A histidine flanked by glycines sits in a short loop between helices of the target, a TnsD family Tn7-like transposition protein from Enterobacteriaceae. The binder facing it is an antibody Fv. All structures and outcomes here come from computation, and nothing has been measured.

Target: SLPTKINIFTELLIKSMAVRGFSLASIAEKNSLSEGAVSSVISSCYGLCSWRKKCKKDSLRRRHKQKILRFIHNQSVSITRKLVKESCYASFYWLNKHECDWLNSCLPKTIRCYKNKRVDWSERDIISSSLINDVLSQGQYSMSLTSLDALLGGHGWLLKYRDKLPMTMILLRKMELIK

Starting binder: VH: EVQLVQSGAEVKKPGASVKVSCKASGYSFIIYGHYWVRQAPGQGLEWIGEIDLFFGVENFNEKFKSRATLTVDTSTSTAYLELSSLRSEDTAVYYCARDGIDSYWGQGTLVTVSS VL: DIQMTQSPSSLSASVGDRVTITCKASQNINKYLAWFQQKPGKAPKGLIYSADNLQSGVPSRFSGSGSGTDFTLTISSLQPEDFATYYCQQSLGGLSTFGQGTKVEIK

In silico complex, binder last:
């Protein structure tokens, strides 16, 4: 009951409009077709869905940046990271995830993005084992596990992260503080 | 010599924000955790939160979690507490402290929140 | 939240007295407990870490004991400079709580 094929000229117009970023609704209206039929044509074109996703992301990036910049420009008081987050939640969240360095450049320089920073556990293991070795070299063999944890400002974290600290665990076993 | 030097006293109106700095010296900043405590006039000590770069941990007293932000600048060995949406009951002396075997405290920063 | 209960809330004592202050935790905190001294207008000063370890420069008349839920700070022979408010602090897991404080006054 439905035509099995869209004519070549309509197909080319759909693809042209899709590359230019027109919505499914707009393309469907222009060509007197359903959004499903338009979606099928777009999906049949290699790379077009990916291109449209990229263009949407670029557009979102620009809009979110503009919202942050407009908010900052309109403020008569000192800007804080918290104030921007509360006032421009959607833009702040999106930019923090996708453009963290840019967002930080717009805010006071003392704000750091620690949410995505990974701990270098090899470096931490070297440092913690070195500090414990220093304690041993000074003849302080009587220090408890909680005291050594406290040396690093820990609150049970030395054992919590034991799988990340193999050299440190070797020393703690040597000191008979763990099995 | 270990020292923690805090920024000066602040007077704020309700609804504003305050940012207190804590400059550390005499030790390796990244190794130790730094925490914040406040003390309202005539009251006891109230823990606000801690940031620990060595273990990658950040913890807050639930009471402050929505309003407090802890940040650091490792290039200047400075810790910061930012408290937003201030109320009159936030009037207190705010202290920074270094965690570890020997506890070291800043001199305190008086924050007064009044109409 | 782990609650810390100090007792007594205040006490009066004479120079030379043995003073005992206790803290109770609402759950097991192992030895993740510290004691602090605070004089009026001053920042707190650390006395004891990990329940029973004396901090550097703290006089030997101060001692701490306990593990689990019950902890004690003892001043073996009270000196004039020891009149202050004392606080315990638990820090297990990095979520810290202070006791309400114990004010030690001269009789």
């Amino acid at each position: 009951s439905l035509p099995t094929k869209i004519n070549i000229f309509t197909e080319l117009l759909i693809k042209s409009m899709a590359v230019r970023g027109f919505s499914l609704a707009s393309i469907a209206e222009k060509n007197s077709l359903s959004e499903g039929a338009v979606s099928s044509v777009i999906s049949s074109c290699y790379g077009l869905c990916s291109w449209r996703k990229k263009c949407k992301k670029d557009s979102l990036r620009r809009r979110h940046k503009q919202k942050i910049l407009r908010f900052i420009h309109n403020q008569s008081v000192s800007i804080t990271r918290k104030l921007v987050k509360e006032s421009c939640y959607a833009s702040f969240y999106w930019l923090n995830k996708h453009e963290c360095d840019w967002l930080n450049s717009c805010l006071p320089k003392t704000i750091r993005c620690y949410k995505n920073k990974r701990v270098d556990w090899s470096e931490r293991d070297i440092i913690s084992s070195s500090l414990i070795n220093d304690v041993l070299s000074q003849g302080q063999y009587s220090m408890s596990l909680t005291s050594l944890d406290a040396l690093l400002g820990g609150h049970g974290w030395l054992l919590k992260y034991r799988d990340k600290l193999p050299m440190t665990m070797i020393l703690l076993r040597k000191m008979e503080l763990i099995k | 010599e270990v020292q923690l030097v805090q920024s000066g006293a602040e007077v704020k109106k309700p609804g504003a924000s305050v940012k207190v700095s804590c400059k550390a010296s005499g030790y390796s900043f990244i190794i130790y955790g730094h925490y914040w405590v406040r003390q309202a006039p005539g009251q006891g000590l109230e823990w606000i939160g801690e940031i620990d770069l060595f273990f990658g941990v950040e913890n807050f007293n639930e009471k402050f979690k929505s309003r407090a932000t802890l940040t650091v600048d490792t290039s200047t060995s400075t810790a910061y507490l930012e408290l937003s949406s201030l109320r009159s009951e936030d009037t207190a002396v705010y202290y920074c402290a270094r965690d570890g075997i020997d506890s070291y405290w800043g001199q305190g920063t008086l924050v007064t929140v009044s109409s | 939240d782990i609650q810390m209960t100090q007792s007594p809330s205040s006490l009066s004592a004479s120079v030379g007295d043995r003073v005992t202050i206790t803290c109770k935790a609402s759950q097991n905190i192992n030895k993740y407990l510290a004691w602090f001294q605070q004089k009026p207008g001053k920042a707190p000063k650390g006395l004891i870490y990990s329940a029973d370890n004396l901090q550097s420069g703290v006089p030997s008349r101060f001692s701490g004991s306990g593990s689990g839920t019950d902890f004690t700070l003892t001043i073996s022979s009270l000196q004039p400079e020891d009149f202050a408010t004392y606080y315990c602090q638990q820090s297990l897991g990095g979520l810290s709580t202070f006791g309400q404080g114990t004010k030690v006054e001269i009789k």

Numbering runs sequentially along each chain. Binder residues are marked heavy or light, and unmarked residues belong to the target. At the start, both binder chains hydrogen bond to the histidine, H155, while heavy CDR-H2 lies against R124, L152 and W157. Each round is compared with the incumbent, the best design so far.

Could you tell me whether heavy D52->P is likely to hurt the interaction?

Prediction: Yes, it likely does, and the change is dropped. The aspartate in CDR-H2 rests against W157, but the proline variant cannot be placed reliably on the target. Proline restricts the backbone and lacks an amide hydrogen, so it may distort this loop.

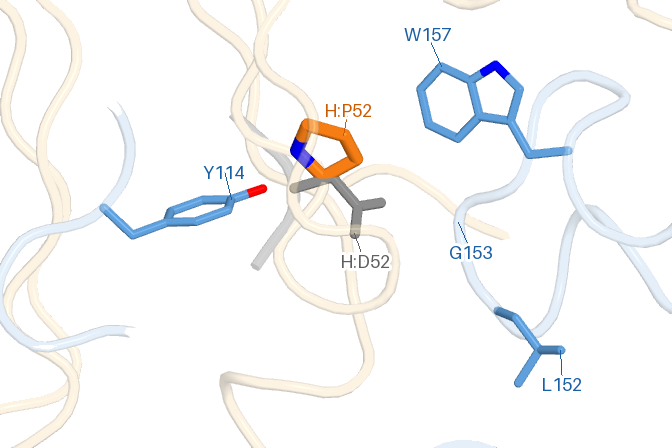
Heavy D52->P near Y114, L152, G153 and W157, with the old side chain gray, the new one orange and target residues blue. These views use one predicted model apiece and draw its polar contacts as dashes; the description keeps to bonds found in a majority of the models.

True or false: heavy V57->W / heavy G100->V / light G93->H strengthens binding.

Prediction: False; binding gets much weaker, and the incumbent stays. Originally, heavy V57 contacts W157, heavy G100 grazes A150 and G153, and light G93 forms a backbone hydrogen bond with H155. The variant has no dependable pose. Each replacement is larger, so crowding is plausible, though no single change can be blamed.

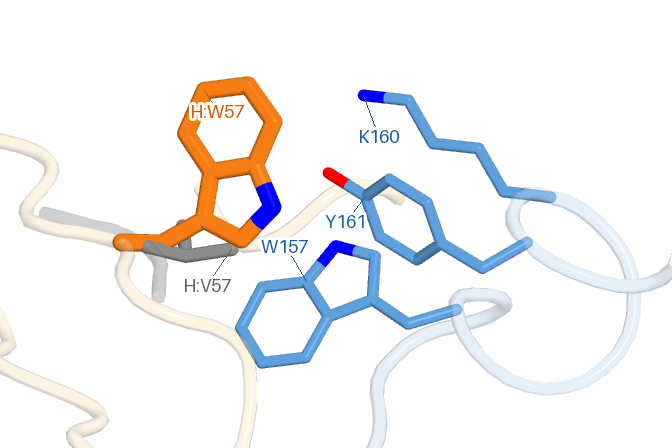
Heavy V57->W laid onto the earlier pose, with W157, K160 and Y161.

Before heavy F54->W goes on the order sheet, does it hurt binding?

Prediction: Yes, binding suffers badly, so phenylalanine stays. Its ring nestles among R124, I127, S128 and L152, and its backbone hydrogen bonds to R124. With tryptophan, no convincing complex emerges. The larger indole may not fit the space beside this helix.

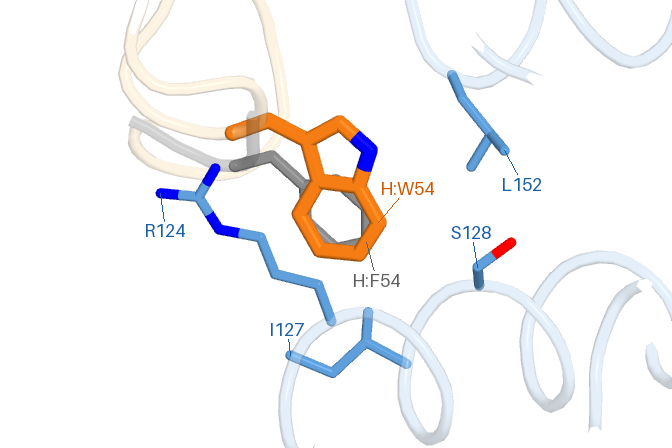
Heavy F54->W among R124, I127, S128 and L152.

If the incumbent acquires heavy L53->F, which way does binding move?

Prediction: Downward, most likely, and the leucine is retained. It leans on Y114 and uses its backbone to hydrogen bond with R124. The variant's position is uncertain, but a rigid ring could be awkward so near that backbone contact.

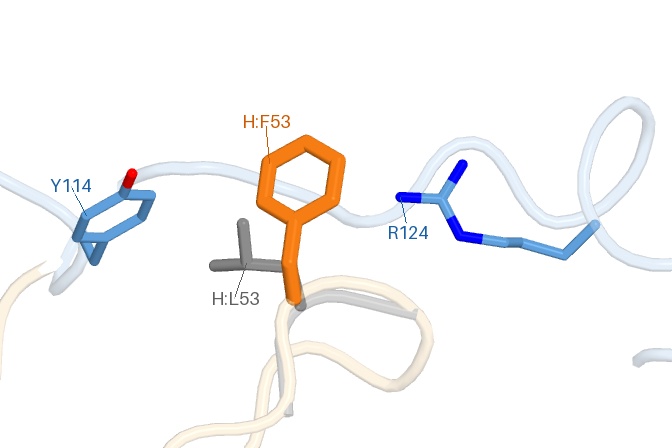
Heavy L53->F laid onto the earlier pose, beside Y114 and R124.

Does light S50->P improve binding?

Prediction: Yes, and this becomes the incumbent. The serine in CDR-L2 hydrogen bonds to the backbone of T146, whereas proline lies against T146, S147 and A150. The binder shifts and heavy D99 settles closer against H155. Hydrogen bonds from heavy E50 to H155 and light N53 to S147 disappear, as does heavy F54's contact with L152. A compact nonpolar ring seems to suit this helical surface well enough to offset those losses.

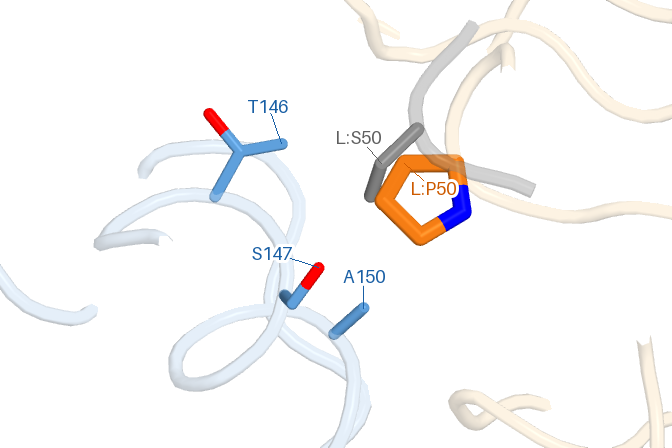
Light S50->P against T146, S147 and A150.

Is heavy G56->Y / light K31->R / light S91->Y likely to hurt the interaction?

Prediction: Yes, it likely does, and none is kept. Heavy Y56 reaches K115 and V119, where glycine made only glancing contact, and light R31 adds a hydrogen bond to S144. Light Y91 still touches H155 but loses the serine's hydrogen bonds to it. As the pose moves, heavy D52 also loses contact with W157. New contacts at the edge may be poor payment for bonds at the center, though the changes are not separated.

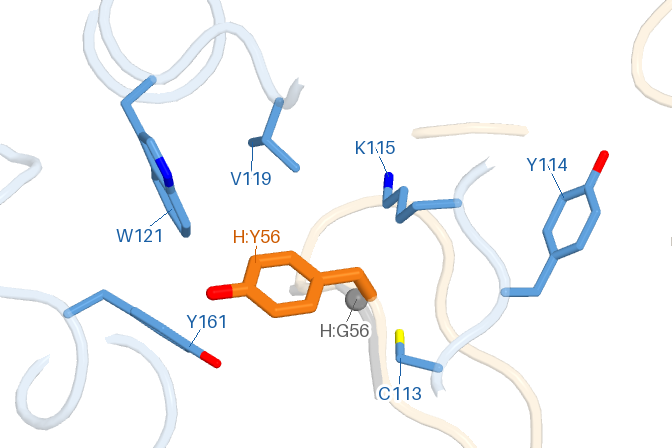
Heavy G56->Y near C113, Y114, K115, V119, W121 and Y161, with the old binder laid onto the new pose.

True or false: heavy I101->Y strengthens binding.

Prediction: False; binding is essentially unchanged, and isoleucine stays. Both residues at this CDR-H3 position cover S147, A150 and L151 and share a backbone hydrogen bond with A150. Tyrosine also reaches M143. There appears to be room for a ring, but little reward for it.

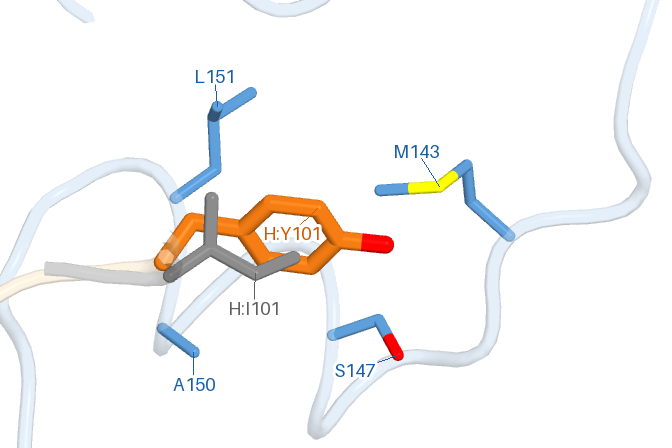
Heavy I101->Y by M143, S147, A150 and L151, with the old binder laid onto the new pose.

Before I order heavy D52->N, tell me: does it hurt binding?

Prediction: No, it actually helps, and it joins light P50 in the incumbent. Asparagine keeps the contact with W157 and adds a hydrogen bond to the backbone of G153. Its amide can donate to a backbone carbonyl, which a charged aspartate cannot. This probably explains the gain, since the two are nearly the same size.

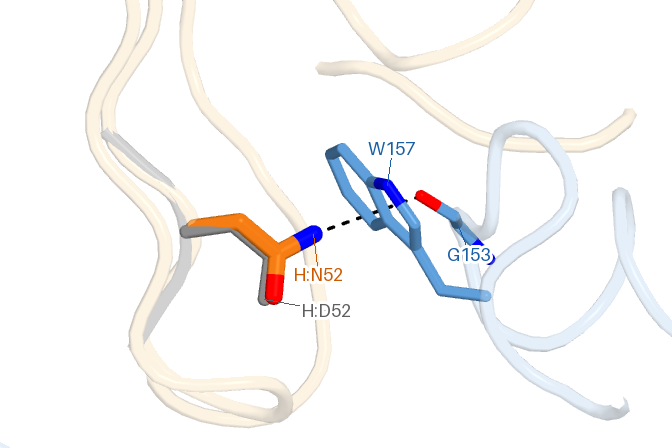
Heavy D52->N beside G153 and W157, with the old binder laid onto the new pose.

Suppose the incumbent acquires heavy D99->N. Where does binding go?

Prediction: Probably nowhere, so the change is not adopted. Like the aspartate, this CDR-H3 asparagine hydrogen bonds to H155, and it also bonds to the backbone of G153. Heavy E50 regains its bond to H155 and heavy F55 meets G154, while heavy V57 loses Y161. The richer network does not explain the flat result.

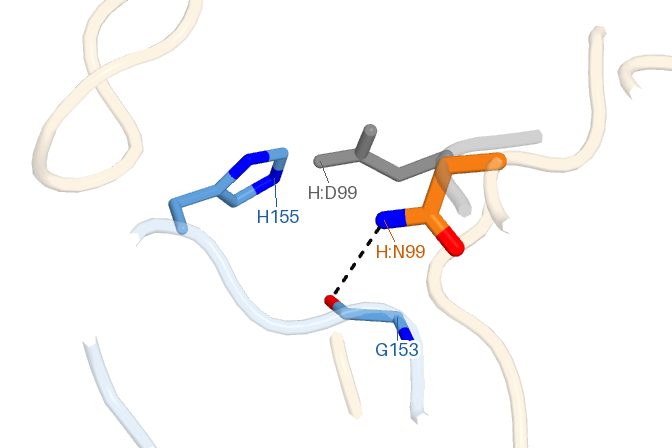
Heavy D99->N with G153 and H155.

Does light Y32->W / light P50->L / light G93->S improve binding?

Prediction: No, it makes binding worse, and the incumbent stands. Light W32 still covers T146 and H155 but lacks the tyrosine's hydrogen bonds to D149 and the backbone of G156. Light L50 occupies much the same surface as proline, while light S93 loses the backbone bond to H155. The pose shifts, and heavy I101's bond to A150 goes too. The missing hydrogen bonds are a likely cause, without singling out one change.

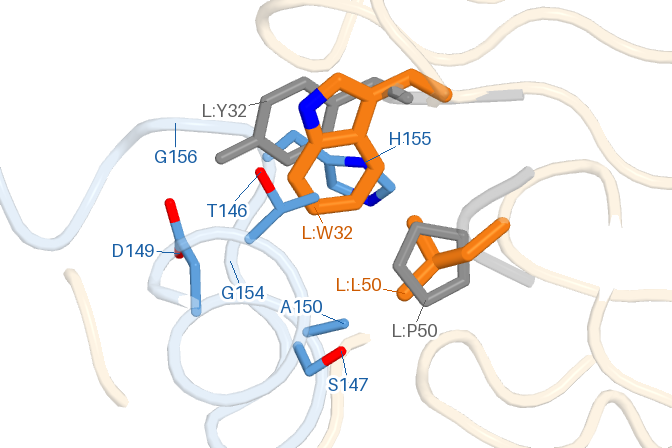
Light Y32->W / light P50->L by T146, S147, D149, A150, G154, H155 and G156.

Can you say whether heavy N52->D / light N30->D / light P50->S is likely to hurt the interaction?

Prediction: Yes, severely, and the set is discarded. Heavy D52 cannot keep the bond to G153, light S50 only skims T146 and A150, and the binder moves. Light residue 30, in CDR-L1, scarcely reaches T146 in either form. Undoing two earlier gains probably accounts for much of the drop, though the added charge at light 30 may contribute.

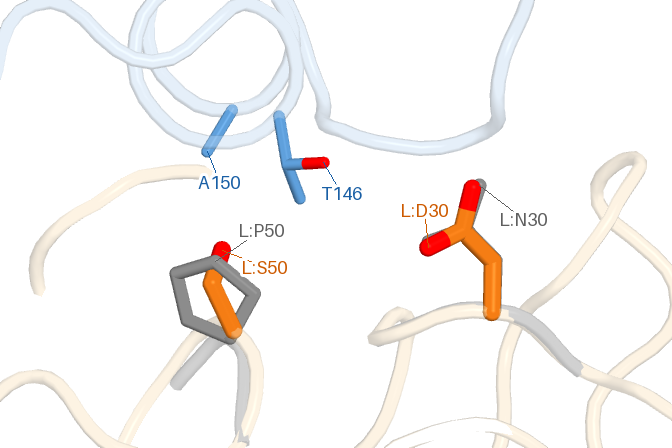
Light P50->S / light N30->D near T146 and A150, with the old binder laid onto the new pose.

True or false: heavy F54->P / heavy F55->I / light Y32->F strengthens binding.

Prediction: False; binding gets far weaker, and all three original residues stay. In the incumbent, heavy F54 lies along R124 and I127, heavy F55 sits among W121, L152, W157 and Y161, and light Y32 hydrogen bonds to D149 and G156. No trustworthy pose is found for the variant. Removing two aromatic rings and a bonding hydroxyl together plausibly weakens the grip of both chains.

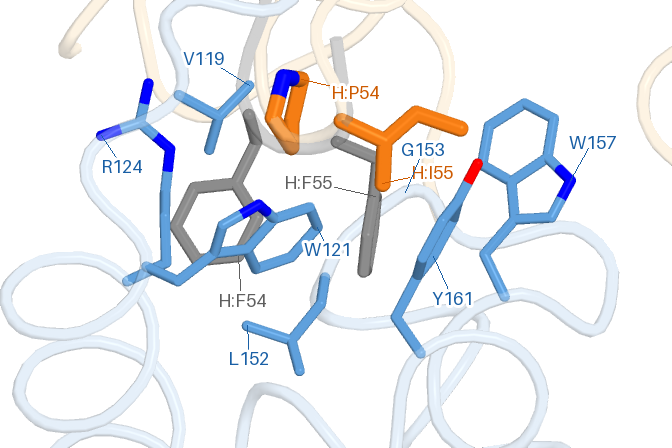
Heavy F55->I / heavy F54->P laid onto the earlier pose, with V119, W121, R124, L152, G153, W157 and Y161.

Before heavy G26->S / heavy E58->I / heavy D99->N goes on order, does it hurt binding?

Prediction: No, it helps, and all three enter the incumbent. Heavy residue 26 has no lasting target contact before or after. Heavy I58 puts a nonpolar side chain against Y114, where glutamate only brushed K115. Heavy N99 again bonds to both G153 and H155, and heavy E50 re-engages H155. Since heavy D99->N alone was neutral, the gain seems to need at least one companion. Heavy I58 is the more obvious candidate, but it is not tested alone.

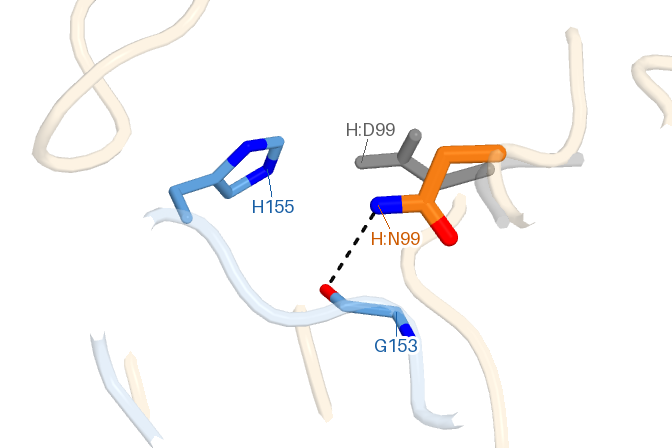
Heavy D99->N beside G153 and H155, with the old binder laid onto the new pose.

With heavy Y32->V added to the incumbent, which direction does binding take?

Prediction: Downward, most likely, so tyrosine remains. This CDR-H1 residue only just reaches L151, and valine makes no consistent target contact. Yet the pose shifts, heavy I31 leaves L131, and heavy N99 loses G153. The ring may support neighboring binder residues that do touch the target.

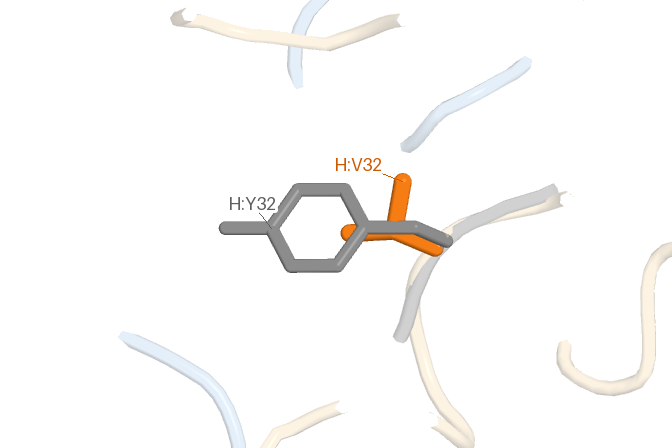
Heavy Y32->V with the old binder laid onto the new pose and no target residue close enough to draw.

Does heavy S28->N improve binding?

Prediction: No, it is roughly neutral, and serine stays. Neither side chain at this CDR-H1 position contacts the target persistently, so exchanging one small polar group for another presumably matters little.

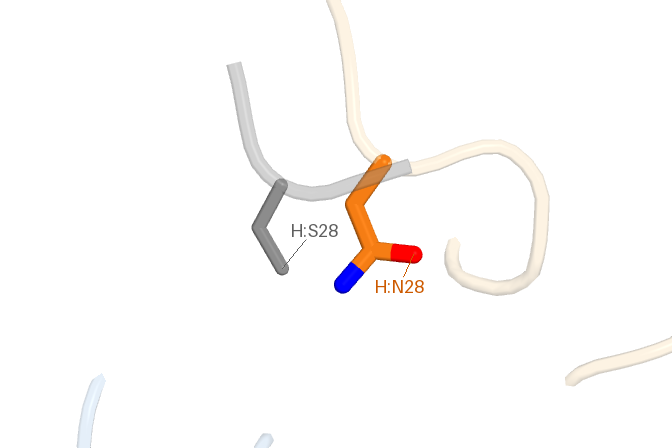
Heavy S28->N, with no target residue close enough to draw.

Would you expect heavy N99->D to hurt the interaction?

Prediction: Yes, it likely does, so asparagine is kept. Aspartate still bonds to H155 but loses G153. The binder shifts, heavy E50 lets go of H155, and heavy F54 loses L152. This isolates a contribution from the amide in the present design, although it gave no advantage before heavy S26 and heavy I58 arrived. Its value apparently depends on the surrounding sequence.

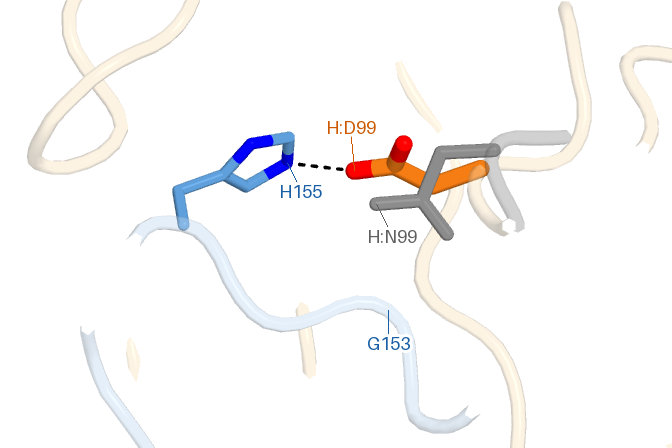
Heavy N99->D by G153 and H155, with the old binder laid onto the new pose.

True or false: heavy I31->T / heavy L53->N / light G94->L strengthens binding.

Prediction: False; binding weakens, and the incumbent holds. Heavy I31 sits against I127 and L131, which the smaller, more polar threonine only grazes. Heavy N53 preserves the backbone bond to R124, and light L94 gains no firm contact over glycine. Heavy N99 and light S91 each lose a hydrogen bond to H155. Thinner hydrophobic contact and a disturbed histidine site could both contribute.

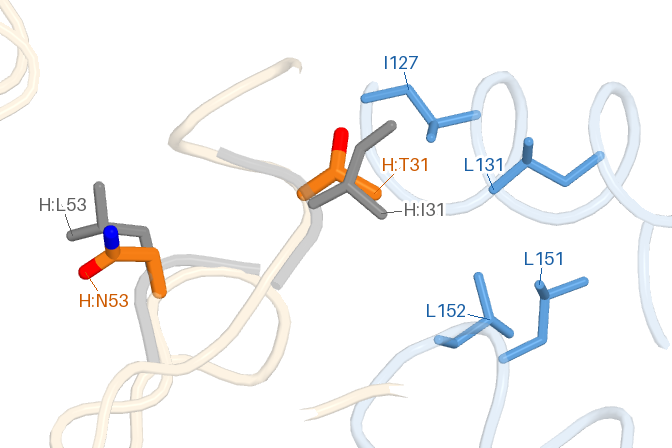
Heavy I31->T / heavy L53->N near I127, L131, L151 and L152.

Which design comes out best overall?

The one carrying heavy G26->S / heavy D52->N / heavy E58->I / heavy D99->N / light S50->P. It is predicted to bind far better than the starting design, with a confidently modelled interface.

Final binder: VH: EVQLVQSGAEVKKPGASVKVSCKASSYSFIIYGHYWVRQAPGQGLEWIGEINLFFGVINFNEKFKSRATLTVDTSTSTAYLELSSLRSEDTAVYYCARNGIDSYWGQGTLVTVSS VL: DIQMTQSPSSLSASVGDRVTITCKASQNINKYLAWFQQKPGKAPKGLIYPADNLQSGVPSRFSGSGSGTDFTLTISSLQPEDFATYYCQQSLGGLSTFGQGTKVEIK

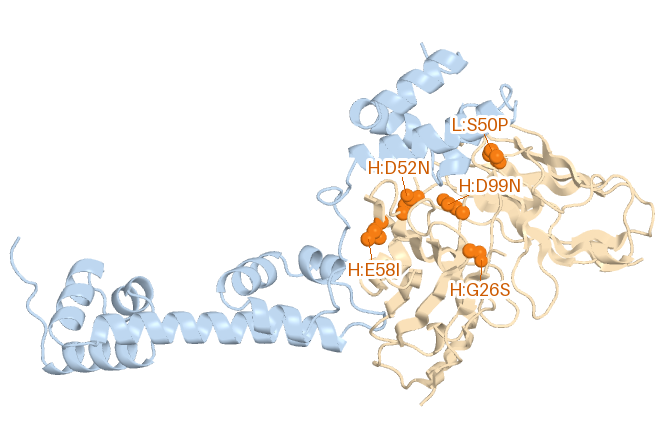
The final complex, with the target pale blue, the binder pale orange and side chains that differ from the start shown as orange spheres.

What does this target want from a binder?

The predictions favor hydrogen bonds around its histidine loop. H155 is held by heavy E50, heavy N99, light S91 and the backbone of light G93, while the hydroxyl-bearing light Y32 links D149 and G156. The backbone of G153 suits amide donors, with asparagine preferred to aspartate at heavy 52 and, in the final setting, at heavy 99.

Around that loop, they favor well-fitted nonpolar side chains: heavy F54 along the R124 helix, heavy F55 among W121, W157 and Y161, and proline at light 50 against T146. Heavy I31 covers I127 and L131, heavy I58 meets Y114, and heavy 101 accepts isoleucine or tyrosine over A150 and L151. Support for heavy I31, F55 and I58, and for light Y32, S91 and G93, comes only from contacts and grouped changes.

The predictions argue against proline at heavy 52, bulkier residues at heavy 53 or 54, trimming heavy Y32 to valine, and combinations that give up hydrogen bonds to the histidine loop.